# A nanobody against a Porphyromonas peptidyl-prolyl cis-trans isomerase

The target, a peptidyl-prolyl cis-trans isomerase from Porphyromonas: MKLYRTLSAAALLLAAVHTHSWAQTATTTEGKKVTAEQASYALGTMVGRSIEETLKGAPGGKNLDKAIILKSITEYFSGNSQLSPEDAGNQLNSYFETAQKAEAEARKAEGEKFLAENAKKKGVKVTESGLQYKILVEGKGIKPTVEDTVQVHYRGRLIDGTEFDSSYSHGEPIKFSPLQVIPGWTEGLCLLRKGTKAELYIPASLAYGDRGAGNKIPPHSVLIFEIEMLDVIKGEPIPVSDISKVDDKGAAPKADSKEAKATSKTKLKKK

The starting nanobody, numbered sequentially like the target: QVQLVESGGGLVQPGRSLRLSCAASGYTKSFAYMAWYRQAPGKQRELVASIASPNSTDYADSVKGRFTISRDNGKNTVYLQMNSLKPEDTAVYYCNVILGDYWGQGTQVTVSS

Predicted structure:
């Protein structure tokens, strides 16, 4: 989650501007005009909704006291406000920044606790990097190297179960080099034989770290991926001048027609 | 090597529209989770819009109703349609492929009367 934009006087005024347009169109089907009293109540309702959205959505917002908020609004209208708008904005920004940092640290601690407990579960293996994985169905095919192309289905989730991405939702698997993904996938995919189904449990340091990603992966997120390794396509052999580099084991042809194979393979699953 | 190339930026007057494109090369045709970010001078990079499967989109509050993210999986391309542009939309806009954490060089959008 990125830094929240502070709720400013402009944000509250924008809600009121929207109600201005709405008030103009509020004539009933019977042609009755909306009175100023009715419009005043409606404006207050829209402001209240905006405040409630802030309380629910902003970091630390659930700890804000509605009674104090209402008191300060009353004092503002009476000319008795204790804060300038500038000082109020600065205080609010500082509060939200502190709360956001606290939520990020809590998420980091939850992730560390999850990984520590998960490492003890049956079938879970931990690598030197801290990546954890569990084989659900052992495949019989070859293991990819970073020089190969892999085709996988996947489903990605946060530790709370929230799904952020899935190849199943797109209706086709993805095909890529293990070097083209986050470090936890790069390492993890090379542990999986063709035909394997596995779960990867990826520390934030091997994923998106302190920044997170998009709207769905907050900072310090541990990621859980279900992976199906559908295919491993050997990379092109190392040039003859390096004959001692032998991950090609004589079974690797020159990779001349990957697009044709990818096209036919993309029709394979997803019903 | 995965490369992302943003295009479509420029100088425009308030109220006008631009369409940004992000072409990916060296990556598969199936981009699952992609995003547009922007960074104004002296500010942190902020999320503008994201698209996940199958058409799950999300928007920053400041652009909701004005901007639309979409993609063309056949061309490995994601788009940002930006309508009703405002001076506060002035920024460098970056494309991001979430799965691989790849970023482009950005495209400048300047909204000025």
């Amino acid at each position: 989650m990125k830094l929240y934009r502070t709720l400013s006087a402009a944000a509250l005024l924008l809600a009121a501007v929207h109600t201005h347009s709405w008030a103009q169109t509020a004539t009933t089907t019977e042609g009755k005009k909306v009175t100023a009293e009715q419009a005043s109540y409606a404006l207050g309702t829209m402001v209240g909704r905006s405040i409630e959205e802030t309380l629910k959505g902003a970091p630390g917002g659930k700890n804000l006291d509605k009674a104090i908020i209402l008191k300060s609004i009353t004092e503002y209208f009476s000319g008795n406000s204790q804060l300038s708008p500038e000082d109020a904005g600065n205080q609010l920004n500082s509060y939200f920044e502190t709360a956001q940092k606290a939520e990020a640290e809590a998420r980091k601690a939850e992730g560390e606790k999850f990984l520590a407990e998960n490492a003890k579960k049956k079938g879970v293996k931990v690598t030197e990097s801290g990546l954890q994985y569990k084989i659900l169905v052992e495949g019989k095919g070859i293991k990819p190297t970073v020089e190969d192309t892999v085709q996988v289905h996947y489903r990605g989730r946060l530790i709370d179960g929230t799904e952020f991405d899935s190849s199943y939702s797109h209706g086709e698997p993805i095909k890529f080099s293990p070097l083209q993904v986050i470090p936890g996938w790069t390492e993890g995919l090379c542990l999986l034989r063709k035909g394997t189904k596995a779960e990867l449990y990826i520390p934030a340091s091997l994923a998106y770290g302190d920044r997170g990603a998009g709207n769905k992966i907050p900072p310090h997120s541990v990621l859980i991926f279900e992976i199906e390794m559908l295919d491993v396509i050997k990379g092109e052999p190392i040039p003859v001048s390096d004959i001692s580099k032998v991950d090609d084991k004589g079974a690797a042809p020159k990779a001349d027609s990957k697009e044709a194979k990818a096209t036919s393979k993309t029709k394979l699953k997803k019903k | 090597q995965v490369q992302l190339v943003e295009s479509g930026g420029g100088l425009v007057q308030p109220g006008r529209s631009l369409r940004l494109s992000c072409a990916a090369s060296g990556y598969t045709k199936s981009f699952a989770y992609m995003a547009w970010y922007r960074q104004a001078p002296g500010k942190q990079r902020e999320l503008v819009a994201s698209i996940a499967s199958p058409n799950s989109t999300d928007y920053a509050d400041s652009v909701k109703g004005r901007f639309t993210i979409s993609r063309d999986n056949g061309k490995n391309t994601v788009y940002l349609q930006m309508n009703s542009l405002k001076p506060e939309d002035t920024a460098v806009y970056y494309c991001n492929v979430i799965l691989g954490d790849y970023w482009g060089q950005g495209t400048q959008v300047t909204v000025s009367s």

Nothing was measured in the lab: the structures were computed, and every effect was judged from the predicted interface.

## CDR1 and its surroundings

Round 1 made the replacements S30T+S53A+Y102L, and predicted binding was reduced. In the parent sequence, S30 had grazed the target's E172 and I174, while S53 and Y102 had hydrogen-bonded to the target backbone at S166 and Q180. The variant could not be placed reliably. Losing those hydroxyls may have mattered, but the effects could not be separated.

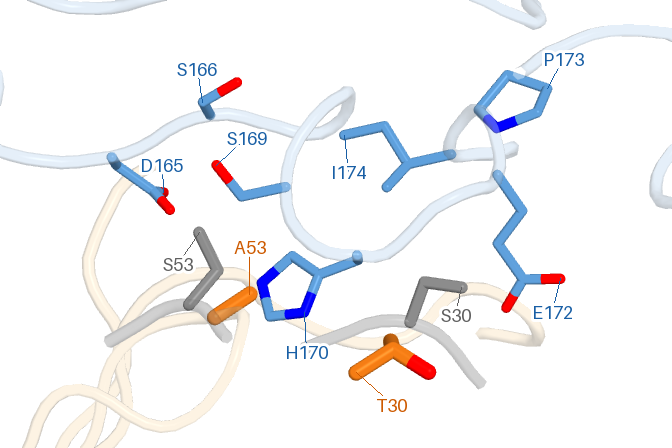
S53A and S30T near target S166, H170, E172 and I174, overlaid on the parent pose, with old side chains gray, new ones orange and target residues blue. Only one of the repeated predictions is pictured each time, with dashes for its possible hydrogen bonds; a bond that most other predictions lack is treated as absent in the text.

Round 2 tried S30I alone, which reduced predicted binding. The model found no convincing arrangement for the complex. The serine's light contact with target E172 and I174 did little to explain this, though a larger, branched side chain may have been hard to accommodate.

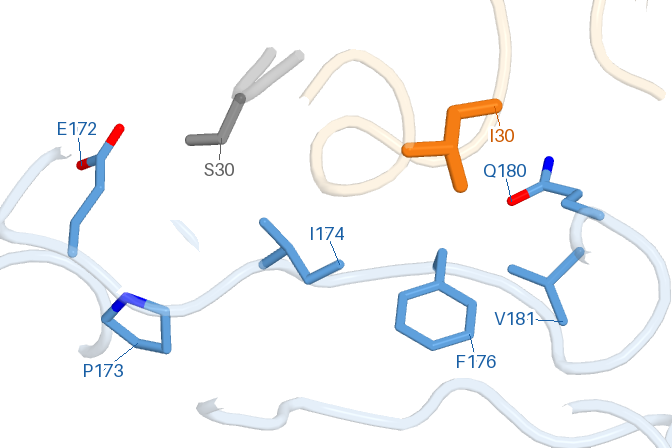
S30I overlaid on the parent pose, near target E172, P173 and I174.

With T28Q+S50E+G100L in round 3, predicted binding was greatly improved, and this became the parent sequence. T28 had rested against the target's K175, whereas Q28 lay along I174 and hydrogen-bonded to the K175 backbone. S50 had only brushed target N215, but E50 leaned on it and bonded to its backbone. L100 settled against target Q180, which the glycine had hardly reached.

The pose shifted too. The nanobody's V2 backbone gained a hydrogen bond to target Q180, while S56 lost its bond to target K216 and Y102 its bond to Q180. Longer side chains seemed to bridge gaps at the interface, although no single replacement could take the credit.

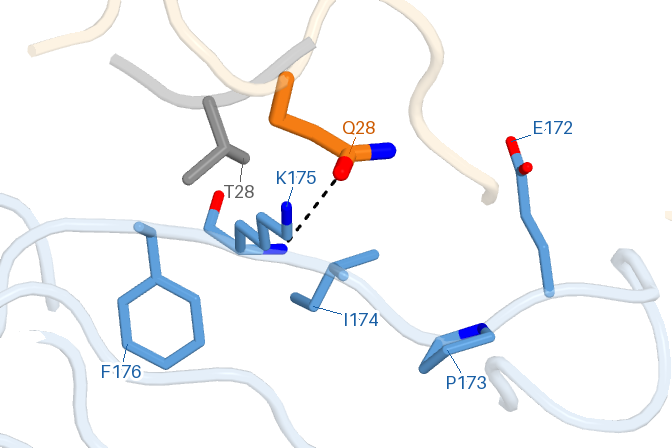
T28Q beside target I174, K175 and F176.

K29G, in round 4, left predicted binding essentially unchanged and was not kept. The lysine had made no lasting contact, and the glycine only skimmed target residues E172 to I174. In a shifted pose, Q28 engaged target K175 more closely and F31 met target F176, but S53 lost its bond to target H170 and L100 left Q180. These gains and losses may have cancelled.

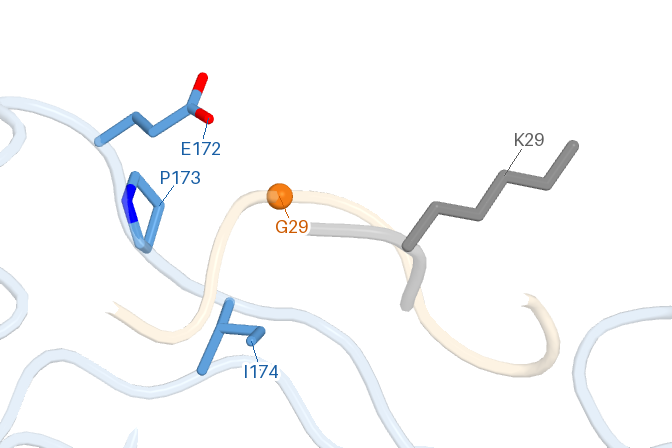
K29G near target E172, P173 and I174, with the parent overlaid on the variant's pose.

Round 5 introduced A32S, and predicted binding was sharply reduced. The alanine's methyl group had sat against the target's H170, and with serine no dependable pose emerged. Serine is only slightly larger, which suggested a snug site with little tolerance for an added hydroxyl.

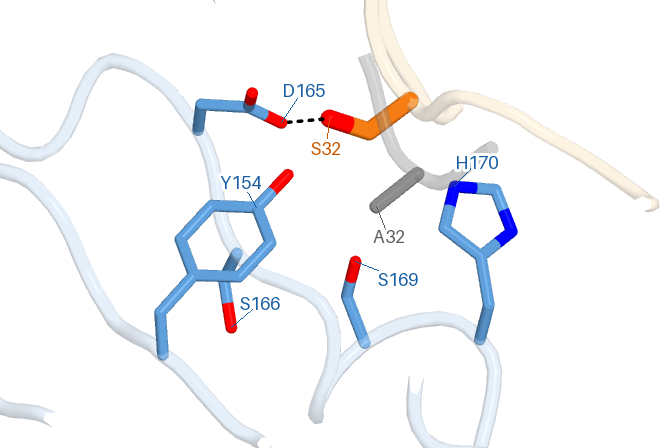
A32S with target Y154, D165, S166 and H170.

## CDR3 and the target's aromatic residues

In round 6, L99K greatly reduced predicted binding. L99 had nestled among the target's Y154, W185 and F225, with its backbone hydrogen-bonded to Y208. The lysine variant had no credible placement. Burying a charge among aromatic rings means giving up its water, and that cost was a likely cause.

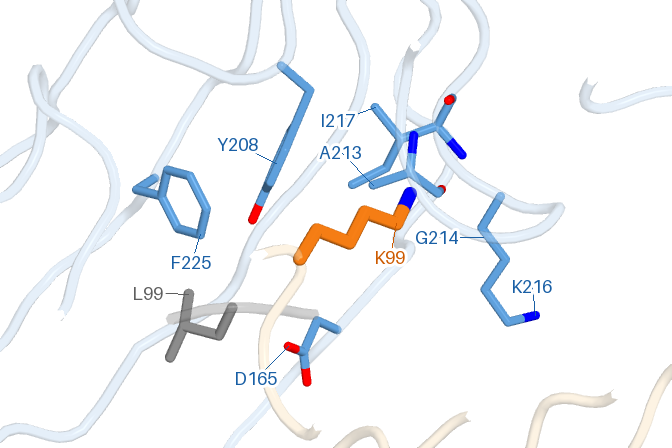
L99K overlaid on the parent pose, with target D165, Y208, I217 and F225.

Round 7 combined Q28Y+A32T+L100S, and predicted binding was much reduced. The complex became too uncertain to assign new contacts. The replacements removed the glutamine that bonded to target K175, enlarged the residue against H170 and shortened the one against Q180. A32T, like A32S, added a hydroxyl to a seemingly tight site, but was not tested alone.

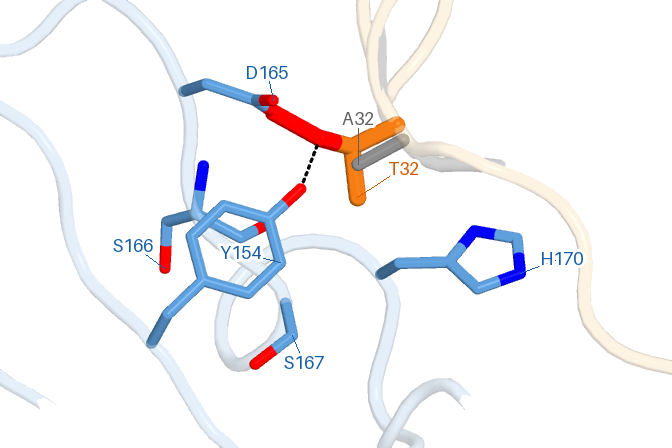
A32T among target Y154, D165, S166 and H170.

For L100H+D101Y+Y102Q in round 8, predicted binding was heavily reduced. L100 had lain against target Q180, which Y102 by then scarcely met, and D101 had contacted target Y208 and formed a salt bridge with R211. No reliable pose remained. Tyrosine could not supply that charge pair, though the neighbouring replacements may have contributed as much.

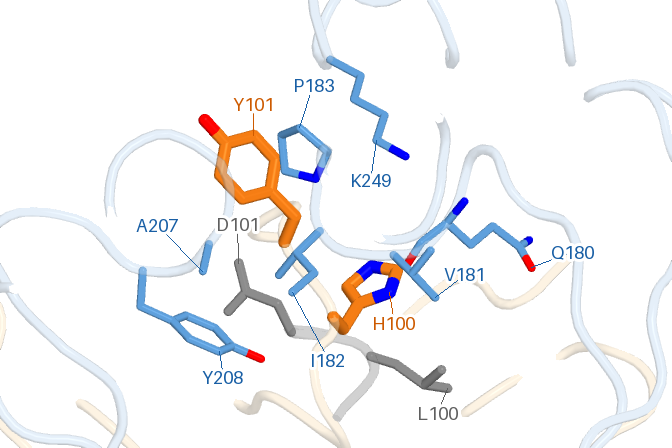
D101Y and L100H near target Q180, V181, I182 and Y208.

Round 9 tested L99Y, which strongly reduced predicted binding. The model could not settle the variant on the target. An aromatic side chain might seem suited to the target's Y154, W185 and F225, but tyrosine is longer and flatter than leucine and ends in a hydroxyl. Together with lysine, it suggested that this pocket favoured a compact, wholly nonpolar group.

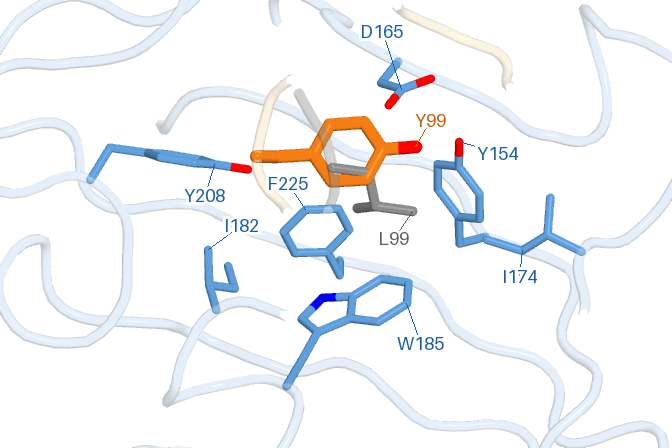
L99Y overlaid on the parent pose, among target Y154, W185, Y208 and F225.

## Around target N215 and K216

After Y27F+Y33F+Y59I in round 10, predicted binding was greatly reduced. Y27 had rested on target T149, and Y59 had no stable partner. Y33 had lain against target D165 and K216 and hydrogen-bonded to the backbone of N215 and K216. The variant's position was unresolved. Removing the Y33 hydroxyl was a plausible cause, but it was not isolated.

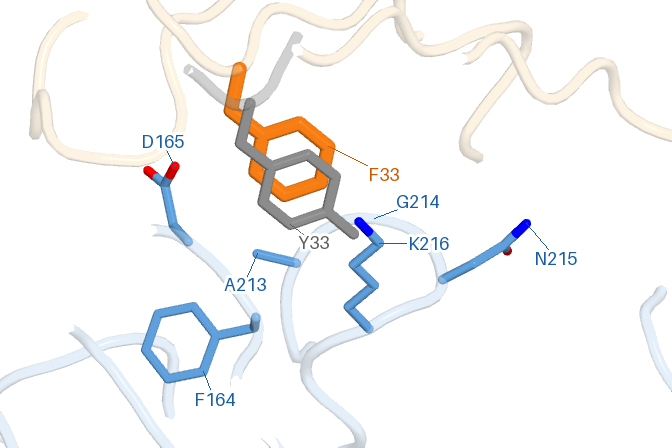
Y33F beside target D165, N215 and K216.

Round 11 brought S53K+D58N+L99N, with predicted binding severely reduced. S53 had fitted against target S169 and H170, bonding to the histidine, while D58 had a salt bridge to target R5 and a hydrogen bond to N215. No trustworthy complex was obtained. Asparagine at 99 would put a polar amide in the aromatic pocket, but the added bulk at 53 and lost charge at 58 were also suspects.

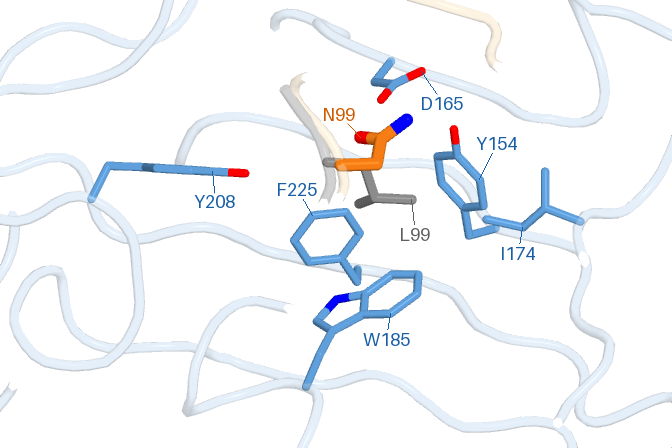
L99N overlaid on the parent pose, among target Y154, W185, Y208 and F225.

The charge reversal E50K, in round 12, reduced predicted binding by a wide margin. E50 had lain against target N215 and hydrogen-bonded to its backbone, and the lysine variant lacked a well-defined pose. Lysine cannot accept a hydrogen bond as a carboxylate does, and the target's nearby K216 may have repelled it. The starting serine had allowed a pose, so the positive charge was perhaps more troublesome than the missing acid.

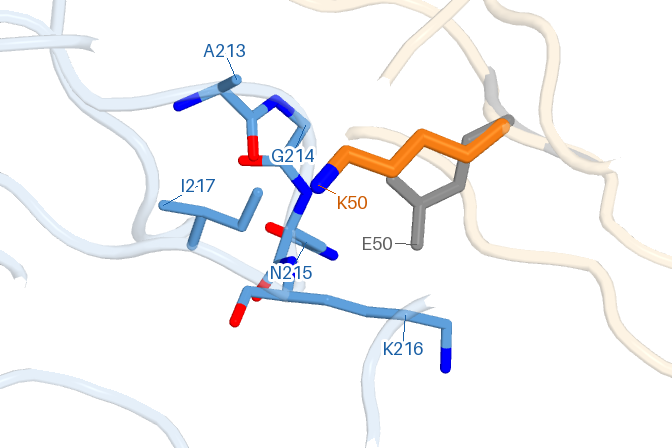
E50K overlaid on the parent pose, near target G214, N215 and K216.

## CDR2 and the region of target H170

Round 13 made P54S; predicted binding was about unchanged, and the parent sequence stayed. The proline had just reached target S169, and the serine made no persistent contact. Neighbouring S53 lost its hold on target H170 with no evident penalty, suggesting that this contact was dispensable.

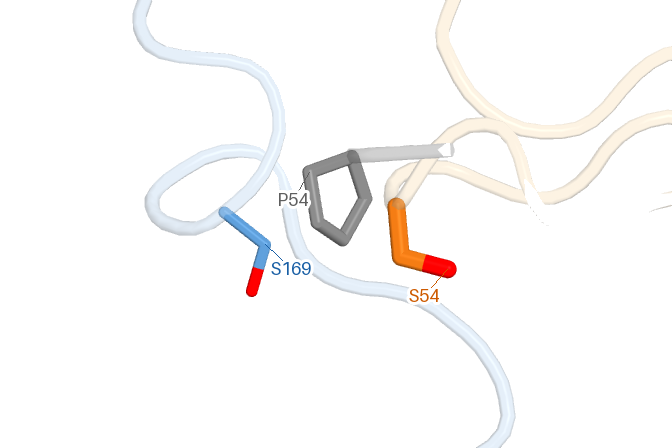
P54S near target S169.

S30D+S53L+L100G followed in round 14, and predicted binding was markedly reduced. Both serines had hydrogen-bonded to the target's H170, and L100 had contacted Q180. The model offered no firm placement. Aspartate brought a charge near target E172, leucine added bulk beside H170, and glycine removed the side chain at 100, so the cause remained open.

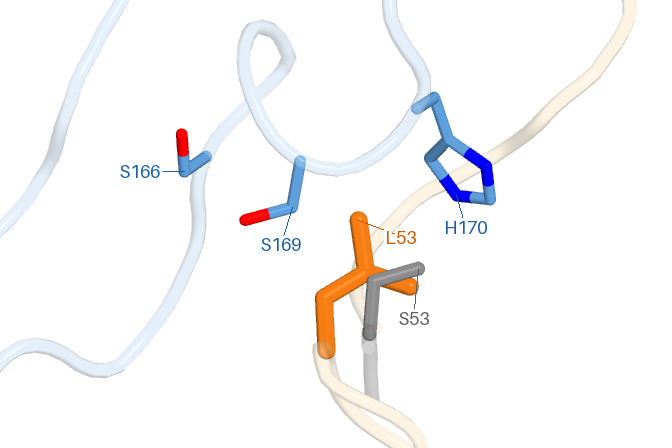
S53L beside target S166, S169 and H170.

In round 15, F31I+S53E+Y59R reduced predicted binding. I31 grazed target H170 as F31 had, and position 59 remained without a regular partner. E53 still lay against target S169 and H170 but lacked the serine's hydrogen bond. The pose moved, bringing framework residues Y37 and R45 onto target L3. Since that hydrogen bond had been lost harmlessly with P54S, the contacts did not clearly explain the decline.

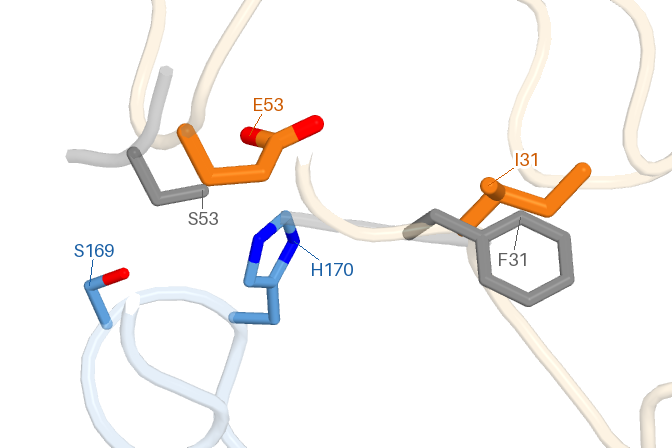
S53E and F31I near target S169 and H170.

Round 16 introduced N55D, which improved predicted binding and was carried forward. Neither the asparagine nor the aspartate held a contact with the target. The pose shifted, however, so that Y27 hydrogen-bonded to the backbone of target S177 and framework K75 came against target H170. The benefit was presumably indirect, perhaps through loop shape or overall charge.

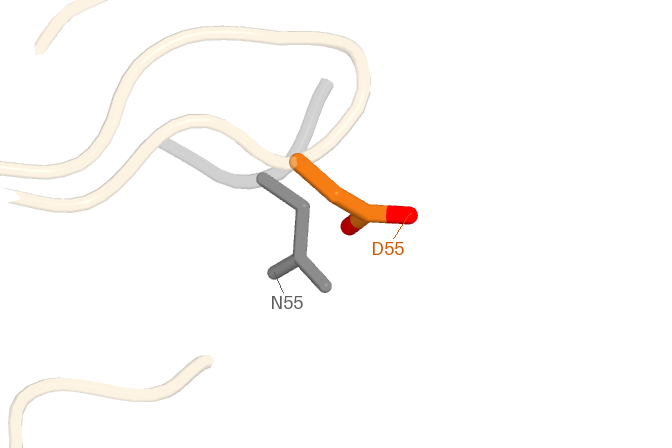
N55D, with no target residue close enough to be drawn.

With Y33K+D58A+L99Y in round 17, predicted binding was far reduced relative to the new parent sequence. Y33 had contacted target D165 and K216, D58 had bonded to target N215, and L99 had sat against target Y154 and W185. The variant could not be positioned with any certainty. L99Y had been damaging alone in round 9 and may have sufficed here, leaving the other effects unknown.

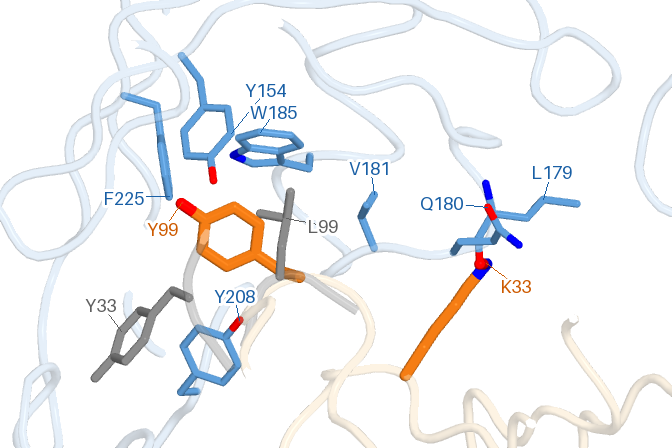
L99Y and Y33K, with target Y154, W185, Y208 and F225 among the residues drawn.

## The interface as a whole

The best design carried T28Q+S50E+N55D+G100L. Its predicted binding was greatly improved over the start, and its interface was modelled with confidence.

Its sequence: QVQLVESGGGLVQPGRSLRLSCAASGYQKSFAYMAWYRQAPGKQRELVAEIASPDSTDYADSVKGRFTISRDNGKNTVYLQMNSLKPEDTAVYYCNVILLDYWGQGTQVTVSS

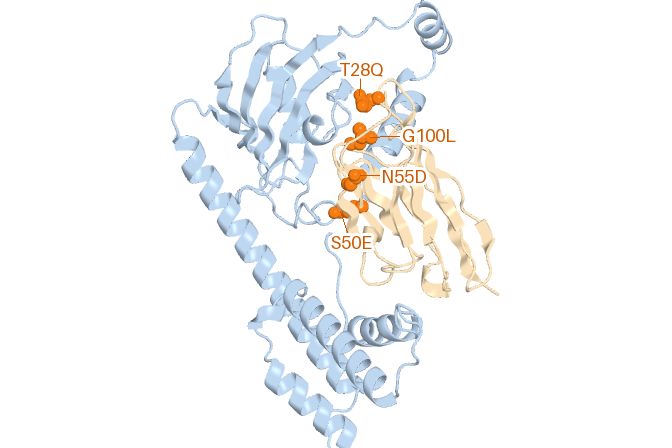
The whole complex, with the target pale blue, the nanobody pale orange and the side chains that differ from the start as orange spheres.

The clearest preferences came from single replacements. The predictions favoured leucine at nanobody position 99, against the target's Y154 and W185, over lysine or tyrosine. They favoured alanine at 32 against target H170, where even serine was costly. Serine at 30 fared better than isoleucine, and glutamate at 50, bonding to the target's N215 backbone, fared far better than lysine.

Glutamine at 28, reaching the target's K175 backbone, and leucine at 100, against target Q180, were favoured as a set with E50. Aspartate at 55 helped without touching the target. The modelled interface also used Y27 along target T149 and K175 to S177, Y33 against D165 and K216, D58 at N215, and the I98 backbone at Y208, though none of these was tested alone. Positions 29 and 54 tolerated the small residues tried there.

Overall, the predictions favoured a compact hydrophobic side chain in the aromatic pocket, small residues around H170, and polar groups able to reach the target's backbone. They argued against charge or a large ring at 99, a hydroxyl at 32, branched bulk at 30 and a positive charge at 50.